Target, the anti-sigma factor antagonist of Actinokineospora auranticolor: MTNPLTITTGFGVHGDLIQAEGEIDLATAGELRDALDAVFATDHSSATVVVDLTGVTFMDSAGLSVLLRAAKRAKATGRQLTVAAIPAGPVRRVLDLSGLGTIFPVVDEPGTAPL

Starting binder, a nanobody (VHH): QVQLQESGGGLVAAGGSLRLSCAASGNTSRIQETGWYRQAPGKERELVASINVDGKTAYADSVKGRFTISRDNAKNTVYLAMASLKPEDTAVYYCAASDMMTAKGRALPRERYAYWGQGTQVTVSS

Modelled complex:
Amino acid sequence: MTNPLTITTGFGVHGDLIQAEGEIDLATAGELRDALDAVFATDHSSATVVVDLTGVTFMDSAGLSVLLRAAKRAKATGRQLTVAAIPAGPVRRVLDLSGLGTIFPVVDEPGTAPL
Amino acid sequence: QVQLQESGGGLVAAGGSLRLSCAASGNTSRIQETGWYRQAPGKERELVASINVDGKTAYADSVKGRFTISRDNAKNTVYLAMASLKPEDTAVYYCAASDMMTAKGRALPRERYAYWGQGTQVTVSS
Repeated sequence: MTNPLTITTGFGVHGDLIQAEGEIDLATAGELRDALDAVFATDHSSATVVVDLTGVTFMDSAGLSVLLRAAKRAKATGRQLTVAAIPAGPVRRVLDLSGLGTIFPVVDEPGTAPL
Repeated sequence: QVQLQESGGGLVAAGGSLRLSCAASGNTSRIQETGWYRQAPGKERELVASINVDGKTAYADSVKGRFTISRDNAKNTVYLAMASLKPEDTAVYYCAASDMMTAKGRALPRERYAYWGQGTQVTVSS
């Protein structure tokens, strides 16, 4: 069995904030996708959407696919996706190996996201 | 910043009813979840009920079927309708709010509630 994923949504310093805690894999990635889809569905969402993955202890290619989908949605709607991930942590390593960190900004903490 | 003000507490006989109100002011558009907590003498604050902006609710087992949380967005007010009150419901009731909510609609942990009211006393006589 996979560990549960907990998603919280709301507002941070720069606008919309989605926080995840736990593991992101095939069994759980849909929860993150649904939360991101809901944010991008609003007509007046903030220009910057921050995905805080600092509480994520594991992420595989299912999680990368969700982030790539969200980055494409952000670009298509004139918004910026920013991902927070602990330096040298499990998410940061996967982002570095995949090259997705060149597609959207990656920051150490959700409060330091660019505008 | 958000300010919360509770009202509606008081003395009521066992079996009776009360309705608590939590009026929010300030940056109320940021509120994603509002909860009612209670604290009896010598005990820790415990969640009674919560409601998020999607209308999803959660209740403590001890109040299910007796208490109802609801929201009036036009008034920026959250209500706790309490029925079939028992002496065990005697406590100070606190309104709390957060600018985050869980995606699945479960209540946030107490530590995630950033804004708190001053509390209103509910006393249920036997």

The site centres on the target's strand T6 to T9 and the following loop residues G10 and F11, with strand residues L17, Q19 and E21 and helix residue E31 nearby. In the binder's CDR3 loop, D99, M101 and A103 form backbone hydrogen bonds with target F11, T9 and I7, respectively, much as paired strands do. From CDR1, binder R30 and Q32 rest against target F11.

Every structure and verdict here comes from computation, and no affinity is measured. Numbering runs sequentially along each chain, without an antibody scheme. Each mutant is built on the baseline, the best binder so far.

## Mutant 1

Good or bad for binding: S29K/M101F/R112N?

Prediction: Very bad, so the starting design remains the baseline.

The mutant has no reliable modelled placement on the target. Binder R112 normally hydrogen-bonds to target Q19, which a shorter asparagine may not reach. M101F puts a rigid ring where the backbone pairs with target T9, while S29K alters a residue that only grazes target F11.

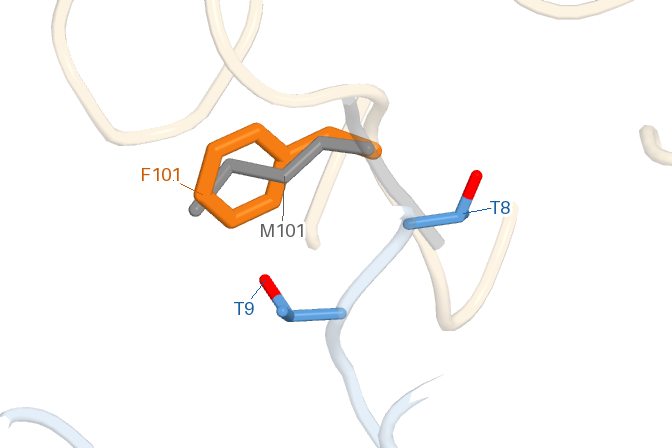
M101F beside target T8 and T9, with the old side chain gray, the new one orange and target residues blue. Dashes in these pictures mark polar contacts in a single prediction; the discussion ignores those that don't recur across predictions.

## Mutant 2

Is D99V/M100Y/M101L/A103H worth synthesizing if your goal is tighter binding?

Prediction: No, it probably binds far worse.

These replacements change the residues whose backbones pair with the target, along with binder M100, which lies across target T8, T9, G10, L17 and Q19. Bulky tyrosine and histidine may hold the backbones apart, though no dependable complex emerges to confirm this.

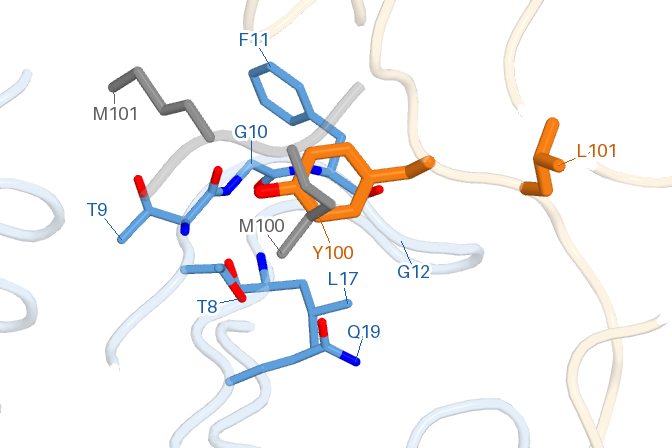
M100Y and M101L overlaid on the baseline pose, near target T8 to G12, L17 and Q19.

## Mutant 3

Is S29P/Q32R/M101L/R112P an improvement over the baseline?

Prediction: No, it is a long step backward.

Proline at binder position 112 cannot supply arginine's hydrogen bond to target Q19, and prolines in both CDR1 and CDR3 may distort the loops. The binding geometry is uncertain, so the effects of Q32R, beside target G10 and F11, and M101L, opposite target T9, cannot be read.

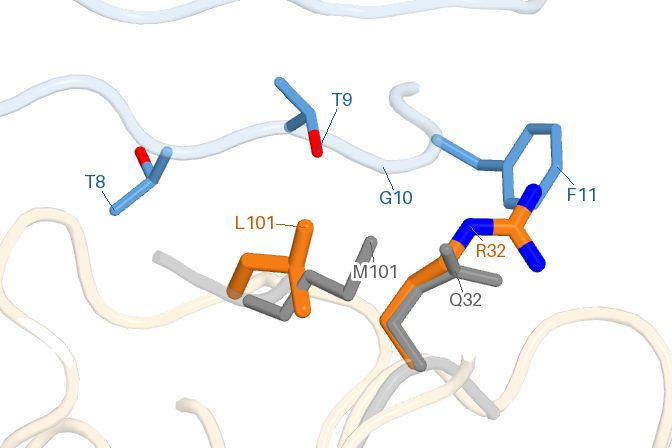
M101L and Q32R laid onto the baseline pose, beside target T8 to F11.

## Mutant 4

Is R30D/M101L worse at binding than the baseline?

Prediction: Yes, much worse.

Binder R30 leans on target F11 and hydrogen-bonds to its backbone. Short, negatively charged aspartate is poorly suited to either job. Leucine's branching at 101 might also disturb the pairing with target T9, but without a trustworthy pose neither explanation can be singled out.

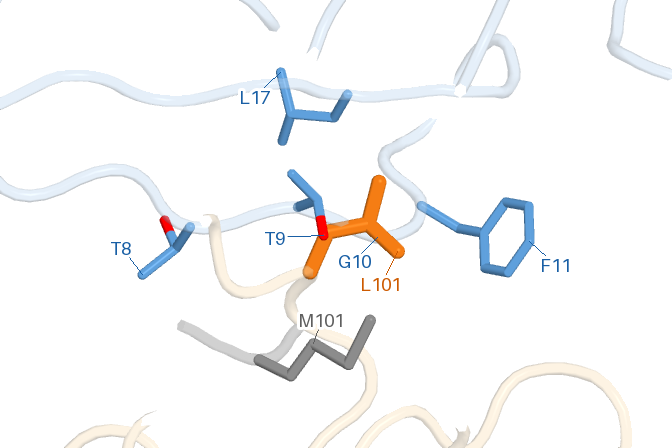
M101L superimposed on the baseline pose, with target T8 to F11 and L17.

## Mutant 5

Claim: D99L/A103V/R110M and the baseline bind about equally. True or false?

Prediction: False; the mutant binds better and becomes the baseline.

Binder L99 and V103 keep their backbone hydrogen bonds and add side-chain contact: L99 meets target F11, and V103 reaches target T9 as well as I7. Binder M100 also gains contact with target F11, and M101 with T9, although binder R30 loses its hydrogen bond.

Nonpolar cover over the paired backbones plausibly explains the gain. Position 110 has no lasting contact before or after, but none of these replacements is tested alone.

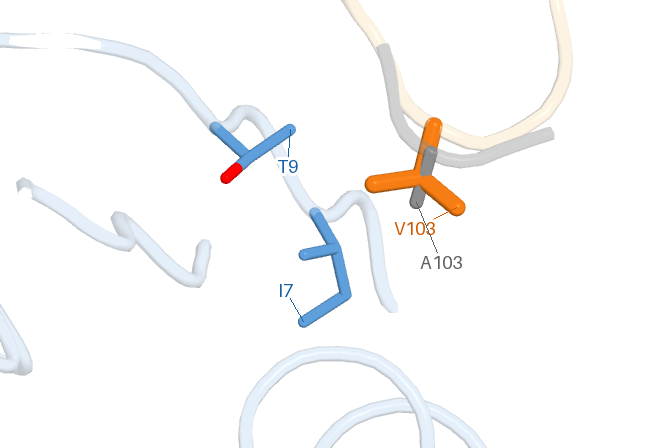
A103V beside target I7 and T9.

## Mutant 6

Would you expect R30W/Q32W/M100Q to destabilise the complex?

Prediction: Yes, probably severely.

No convincing bound arrangement is found. Binder M100 spans target T8 to F11, L17 and Q19, and polar glutamine may suit that partly nonpolar surface poorly. The tryptophans may also crowd target F11, which binder R30 and Q32 already touch.

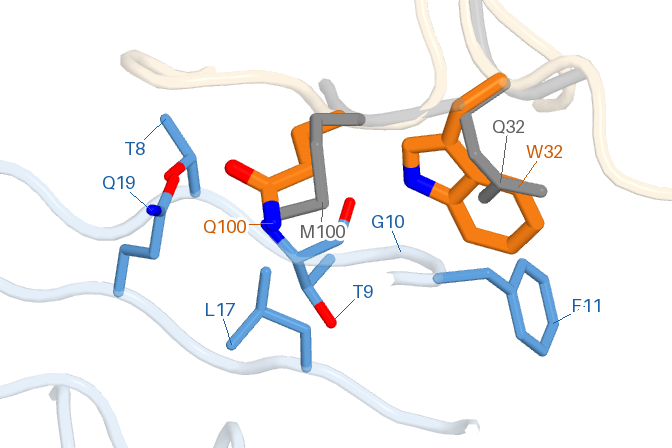
M100Q and Q32W overlaid on the baseline pose, with target T8 to F11, L17 and Q19.

## Mutant 7

Good or bad for binding: R30V/L99Y/T102P/V103A?

Prediction: Bad, by a wide margin.

Binder T102 only brushes the target, but proline there could bend the paired stretch. V103A trims the side chain covering target I7 and T9, while R30V and L99Y reshape the surroundings of target F11. These remain inferences, since the mutant cannot be placed with confidence.

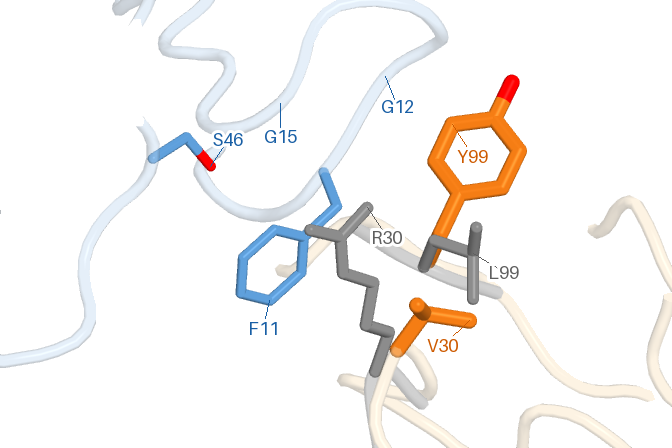
L99Y and R30V laid onto the baseline pose, near target F11, G12, G15 and S46.

## Mutant 8

Is K104E/R112L worth making for tighter binding?

Prediction: No, it probably binds far more weakly.

In the baseline, binder K104 forms a salt bridge with target E31, and binder R112 hydrogen-bonds to target Q19. Glutamate would turn the attraction into repulsion, and leucine's side chain cannot hydrogen-bond. Either could explain why no clear binding mode appears.

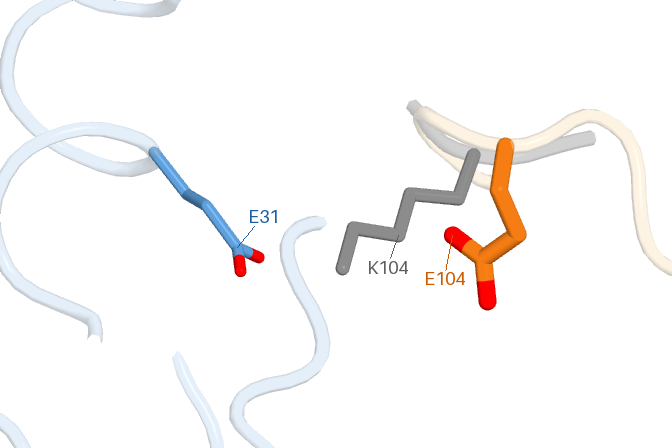
K104E superimposed on the baseline pose, beside target E31.

## Mutant 9

Does Q32R/T102D improve on the baseline?

Prediction: Yes, it is an improvement, and both replacements carry forward.

The contacts do not explain why. Binder R32 rests on target F11 but gives up glutamine's contact with G10, and binder D102 skims target T6 to T8 just as threonine does. Binder M101 also loses its packing against target T9. Since Q32R appears in mutant 3 too, that loss probably reflects its companions or the earlier baseline.

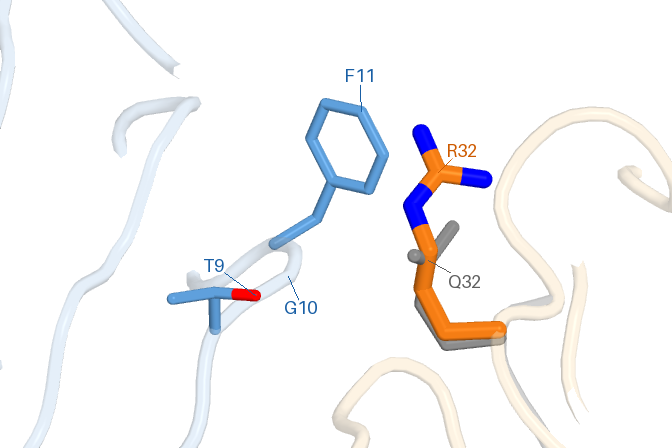
Q32R beside target T9, G10 and F11.

## Mutant 10

Claim: L99M/M101N/D102W binds about as well as the baseline. True or false?

Prediction: False; it binds far worse.

Binder positions 99 and 101 keep their backbone bonds to target F11 and T9. Binder W102 even adds packing along target T6 to T8, and binder R32 reaches target G10, so the contacts give no obvious cause. Asparagine's low preference for strand geometry may contribute. More contact need not mean a better prediction.

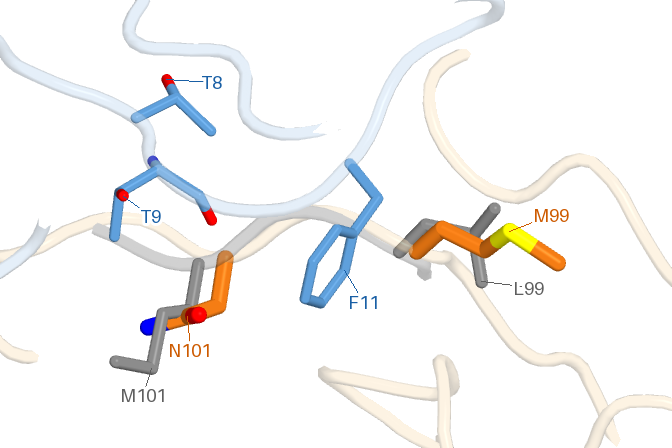
L99M and M101N with target T8, T9 and F11.

## Mutant 11

Would you expect M100L/R112K to destabilise the complex?

Prediction: No, stability likely stays about the same, and the baseline is kept.

Binder L100 holds target T9, G10 and L17 but lacks methionine's reach to T8, F11 and Q19. Binder K112 keeps the hydrogen bond to target Q19, lies against T8 and forms a salt bridge with E21. Binder L99, whose side-chain contact with target F11 has lapsed in the baseline, recovers it. Gains and losses appear to cancel.

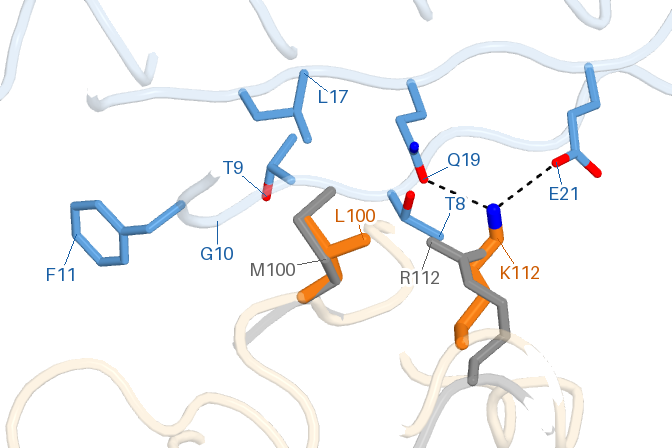
M100L and R112K with target T8 to F11, L17, Q19 and E21.

## Mutant 12

Is K56S/M100L/R112K worse at binding than the baseline?

Prediction: No, they are comparable, so the baseline stays.

Binder L100 and K112 repeat the trade just seen, with narrower packing at 100 and a salt bridge to target E21. Position 56, in the binder's CDR2, makes no persistent contact as lysine or serine, which fits its lack of apparent effect.

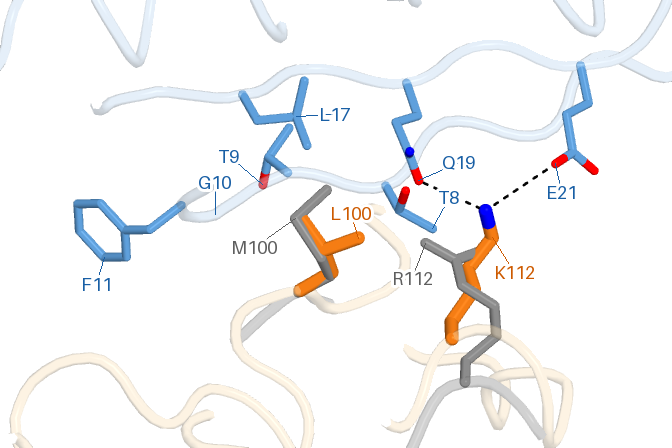
M100L and R112K in this mutant, beside target T8 to F11, L17, Q19 and E21.

## Mutant 13

Good or bad for binding: R30I/D102F/V103A/R106W?

Prediction: Decidedly bad, with a large loss.

As in mutant 7, V103A removes bulk over target I7 and T9, and a β-branched residue replaces binder R30 beside target F11. Large aromatics also arrive at binder 102 and 106, which otherwise only graze the target's L5 to T8 stretch. The pose is too uncertain to apportion blame.

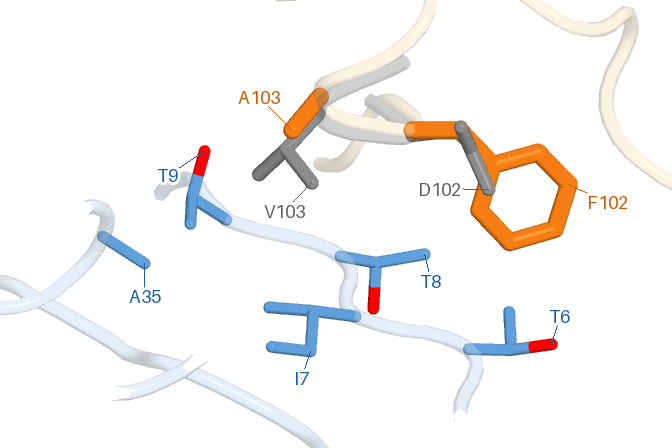
D102F and V103A overlaid on the baseline pose, with target T6 to T9 and A35.

## Mutant 14

Is A58N/M100L/E111R/R112K worth synthesizing for tighter binding?

Prediction: Yes, it likely binds better, and it becomes the baseline.

Binder L99, L100 and K112 make the same contacts as in mutant 11. Position 111 has no stable contact as glutamate, but as arginine it joins K112 in salt-bridging target E21. A negative charge near an acidic target residue thus becomes a complementary one.

Because M100L/R112K alone is neutral, the gain seems to require E111R, A58N or both. E111R is the likelier contributor, as binder position 58 does not engage the target in either form.

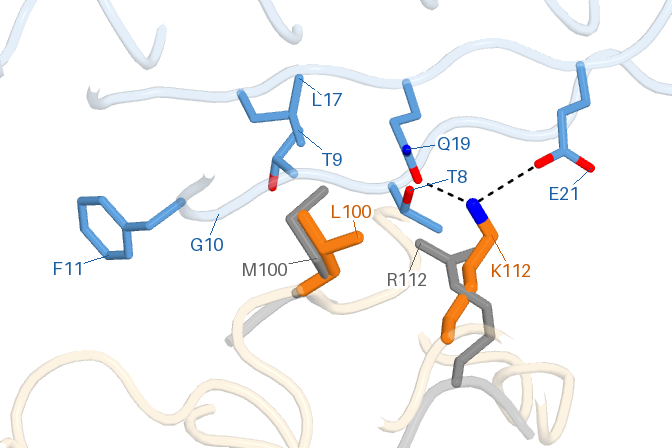
M100L and R112K against target T8 to F11, L17, Q19 and E21.

## Mutant 15

Is R32S/L99I/L100I/Y115M an improvement over the baseline?

Prediction: No, it is a major step backward.

The modelled complex is unreliable, so any cause is conjecture. Serine at binder 32 may fall short of target F11. Isoleucine branches closer to the backbone than leucine, which could spoil the fit of binder 99 on target F11 and of binder 100 on target T9, G10 and L17. Binder Y115 has no regular target contact to lose.

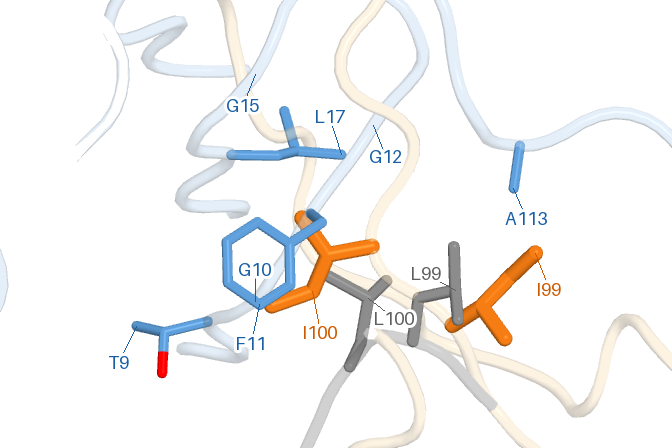
L100I and L99I laid onto the baseline pose, near target T9 to G12 and L17.

## Mutant 16

Does K104F/L108V/K112R bind worse than the baseline?

Prediction: Yes, far worse.

No credible pose results. Earlier designs with binder R112 bond to target Q19 but lack lysine's contacts with T8 and E21, so the reversal may forfeit those. Yet those designs tolerate arginine, which suggests that K104F or L108V also matters, even though binder K104 now only brushes target E31, as binder L108 does target T8.

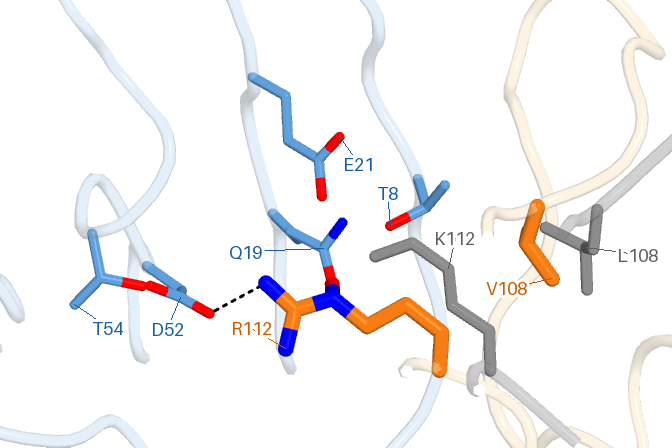
K112R and L108V with target T8, Q19, E21, D52 and T54.

## Mutant 17

Claim: L99R/V103I/K104I and the baseline bind about equally. True or false?

Prediction: False; the mutant binds worse.

Binder R99 keeps the backbone bond and packing at target F11, and binder I103 keeps valine's contacts with target I7 and T9. Binder I104 loses lysine's faint contact with target E31. So small a change explains little, though weaker charge attraction or a poorer fit at 99 or 103 could be responsible.

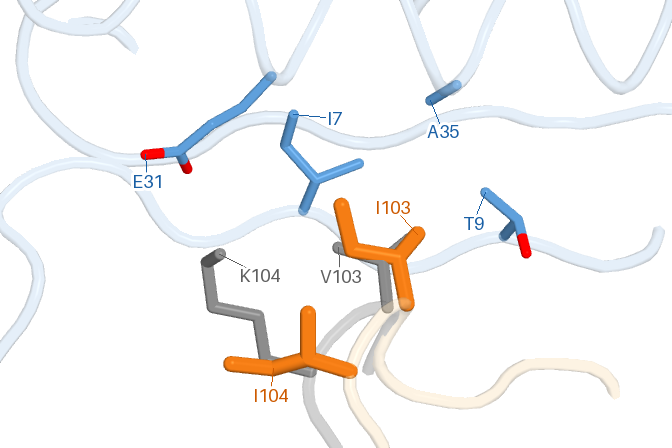
V103I and K104I with target I7, T9, E31 and A35.

## Mutant 18

Would you expect R30S/R32S/L100F/M101L to destabilise the complex?

Prediction: Yes, it is likely greatly destabilised.

The serines remove the long CDR1 side chains that lie against target F11. Phenylalanine at binder 100 may be too bulky over target G10 and L17, and M101L again alters the residue paired with target T9. No well-defined pose is available to check these ideas.

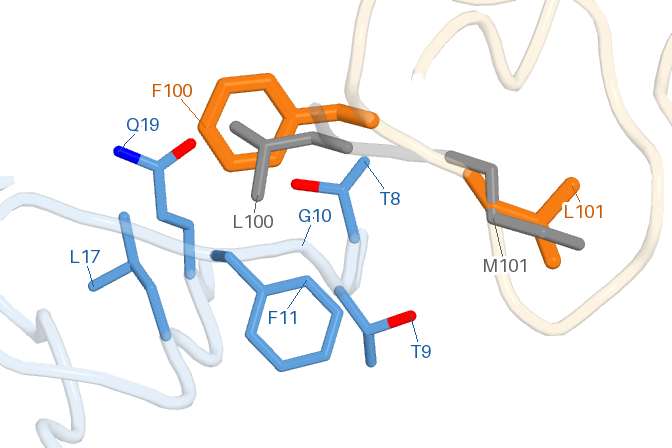
L100F and M101L superimposed on the baseline pose, with target T8 to F11, L17 and Q19.

## What the target wants

The best design is mutant 14, predicted to bind far better than the start. It accumulates Q32R/A58N/D99L/M100L/T102D/A103V/R110M/E111R/R112K.

Final sequence: QVQLQESGGGLVAAGGSLRLSCAASGNTSRIRETGWYRQAPGKERELVASINVDGKTNYADSVKGRFTISRDNAKNTVYLAMASLKPEDTAVYYCAASLLMDVKGRALPMRKYAYWGQGTQVTVSS

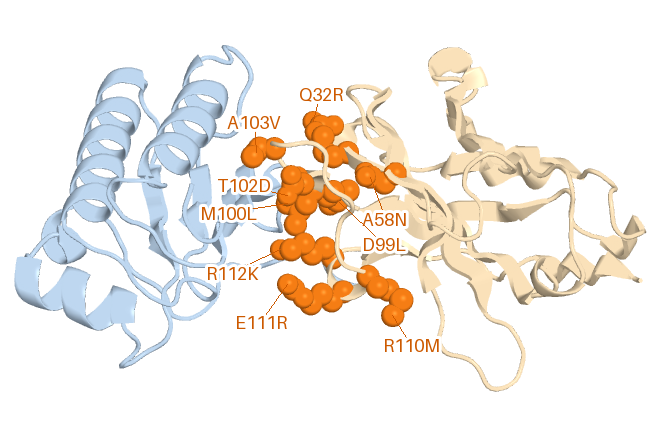
The whole final complex, with the target pale blue, the binder pale orange and side chains that differ from the start as orange spheres.

The predictions favor a CDR3 whose backbone pairs with target F11, T9 and I7 through positions 99, 101 and 103. That stretch does best with medium-sized nonpolar side chains: leucine at 99 against target F11, leucine or methionine at 100 over target G10 and L17, methionine at 101, and valine at 103 against target I7 and T9.

Around this core, they favor long side chains at binder 30 and 32, here arginines, against target F11. They also favor positive charge facing target E21, supplied by binder R111 and K112, with the lysine keeping a hydrogen bond to target Q19.

They disfavor aromatics at binder 100 to 103, prolines in the binding loops, short side chains at 30 and 32, replacement of M101, and loss of the hydrogen-bond donor at 112. Each of these warnings comes from mutants with several replacements, so it describes a pattern rather than the isolated effect of one residue.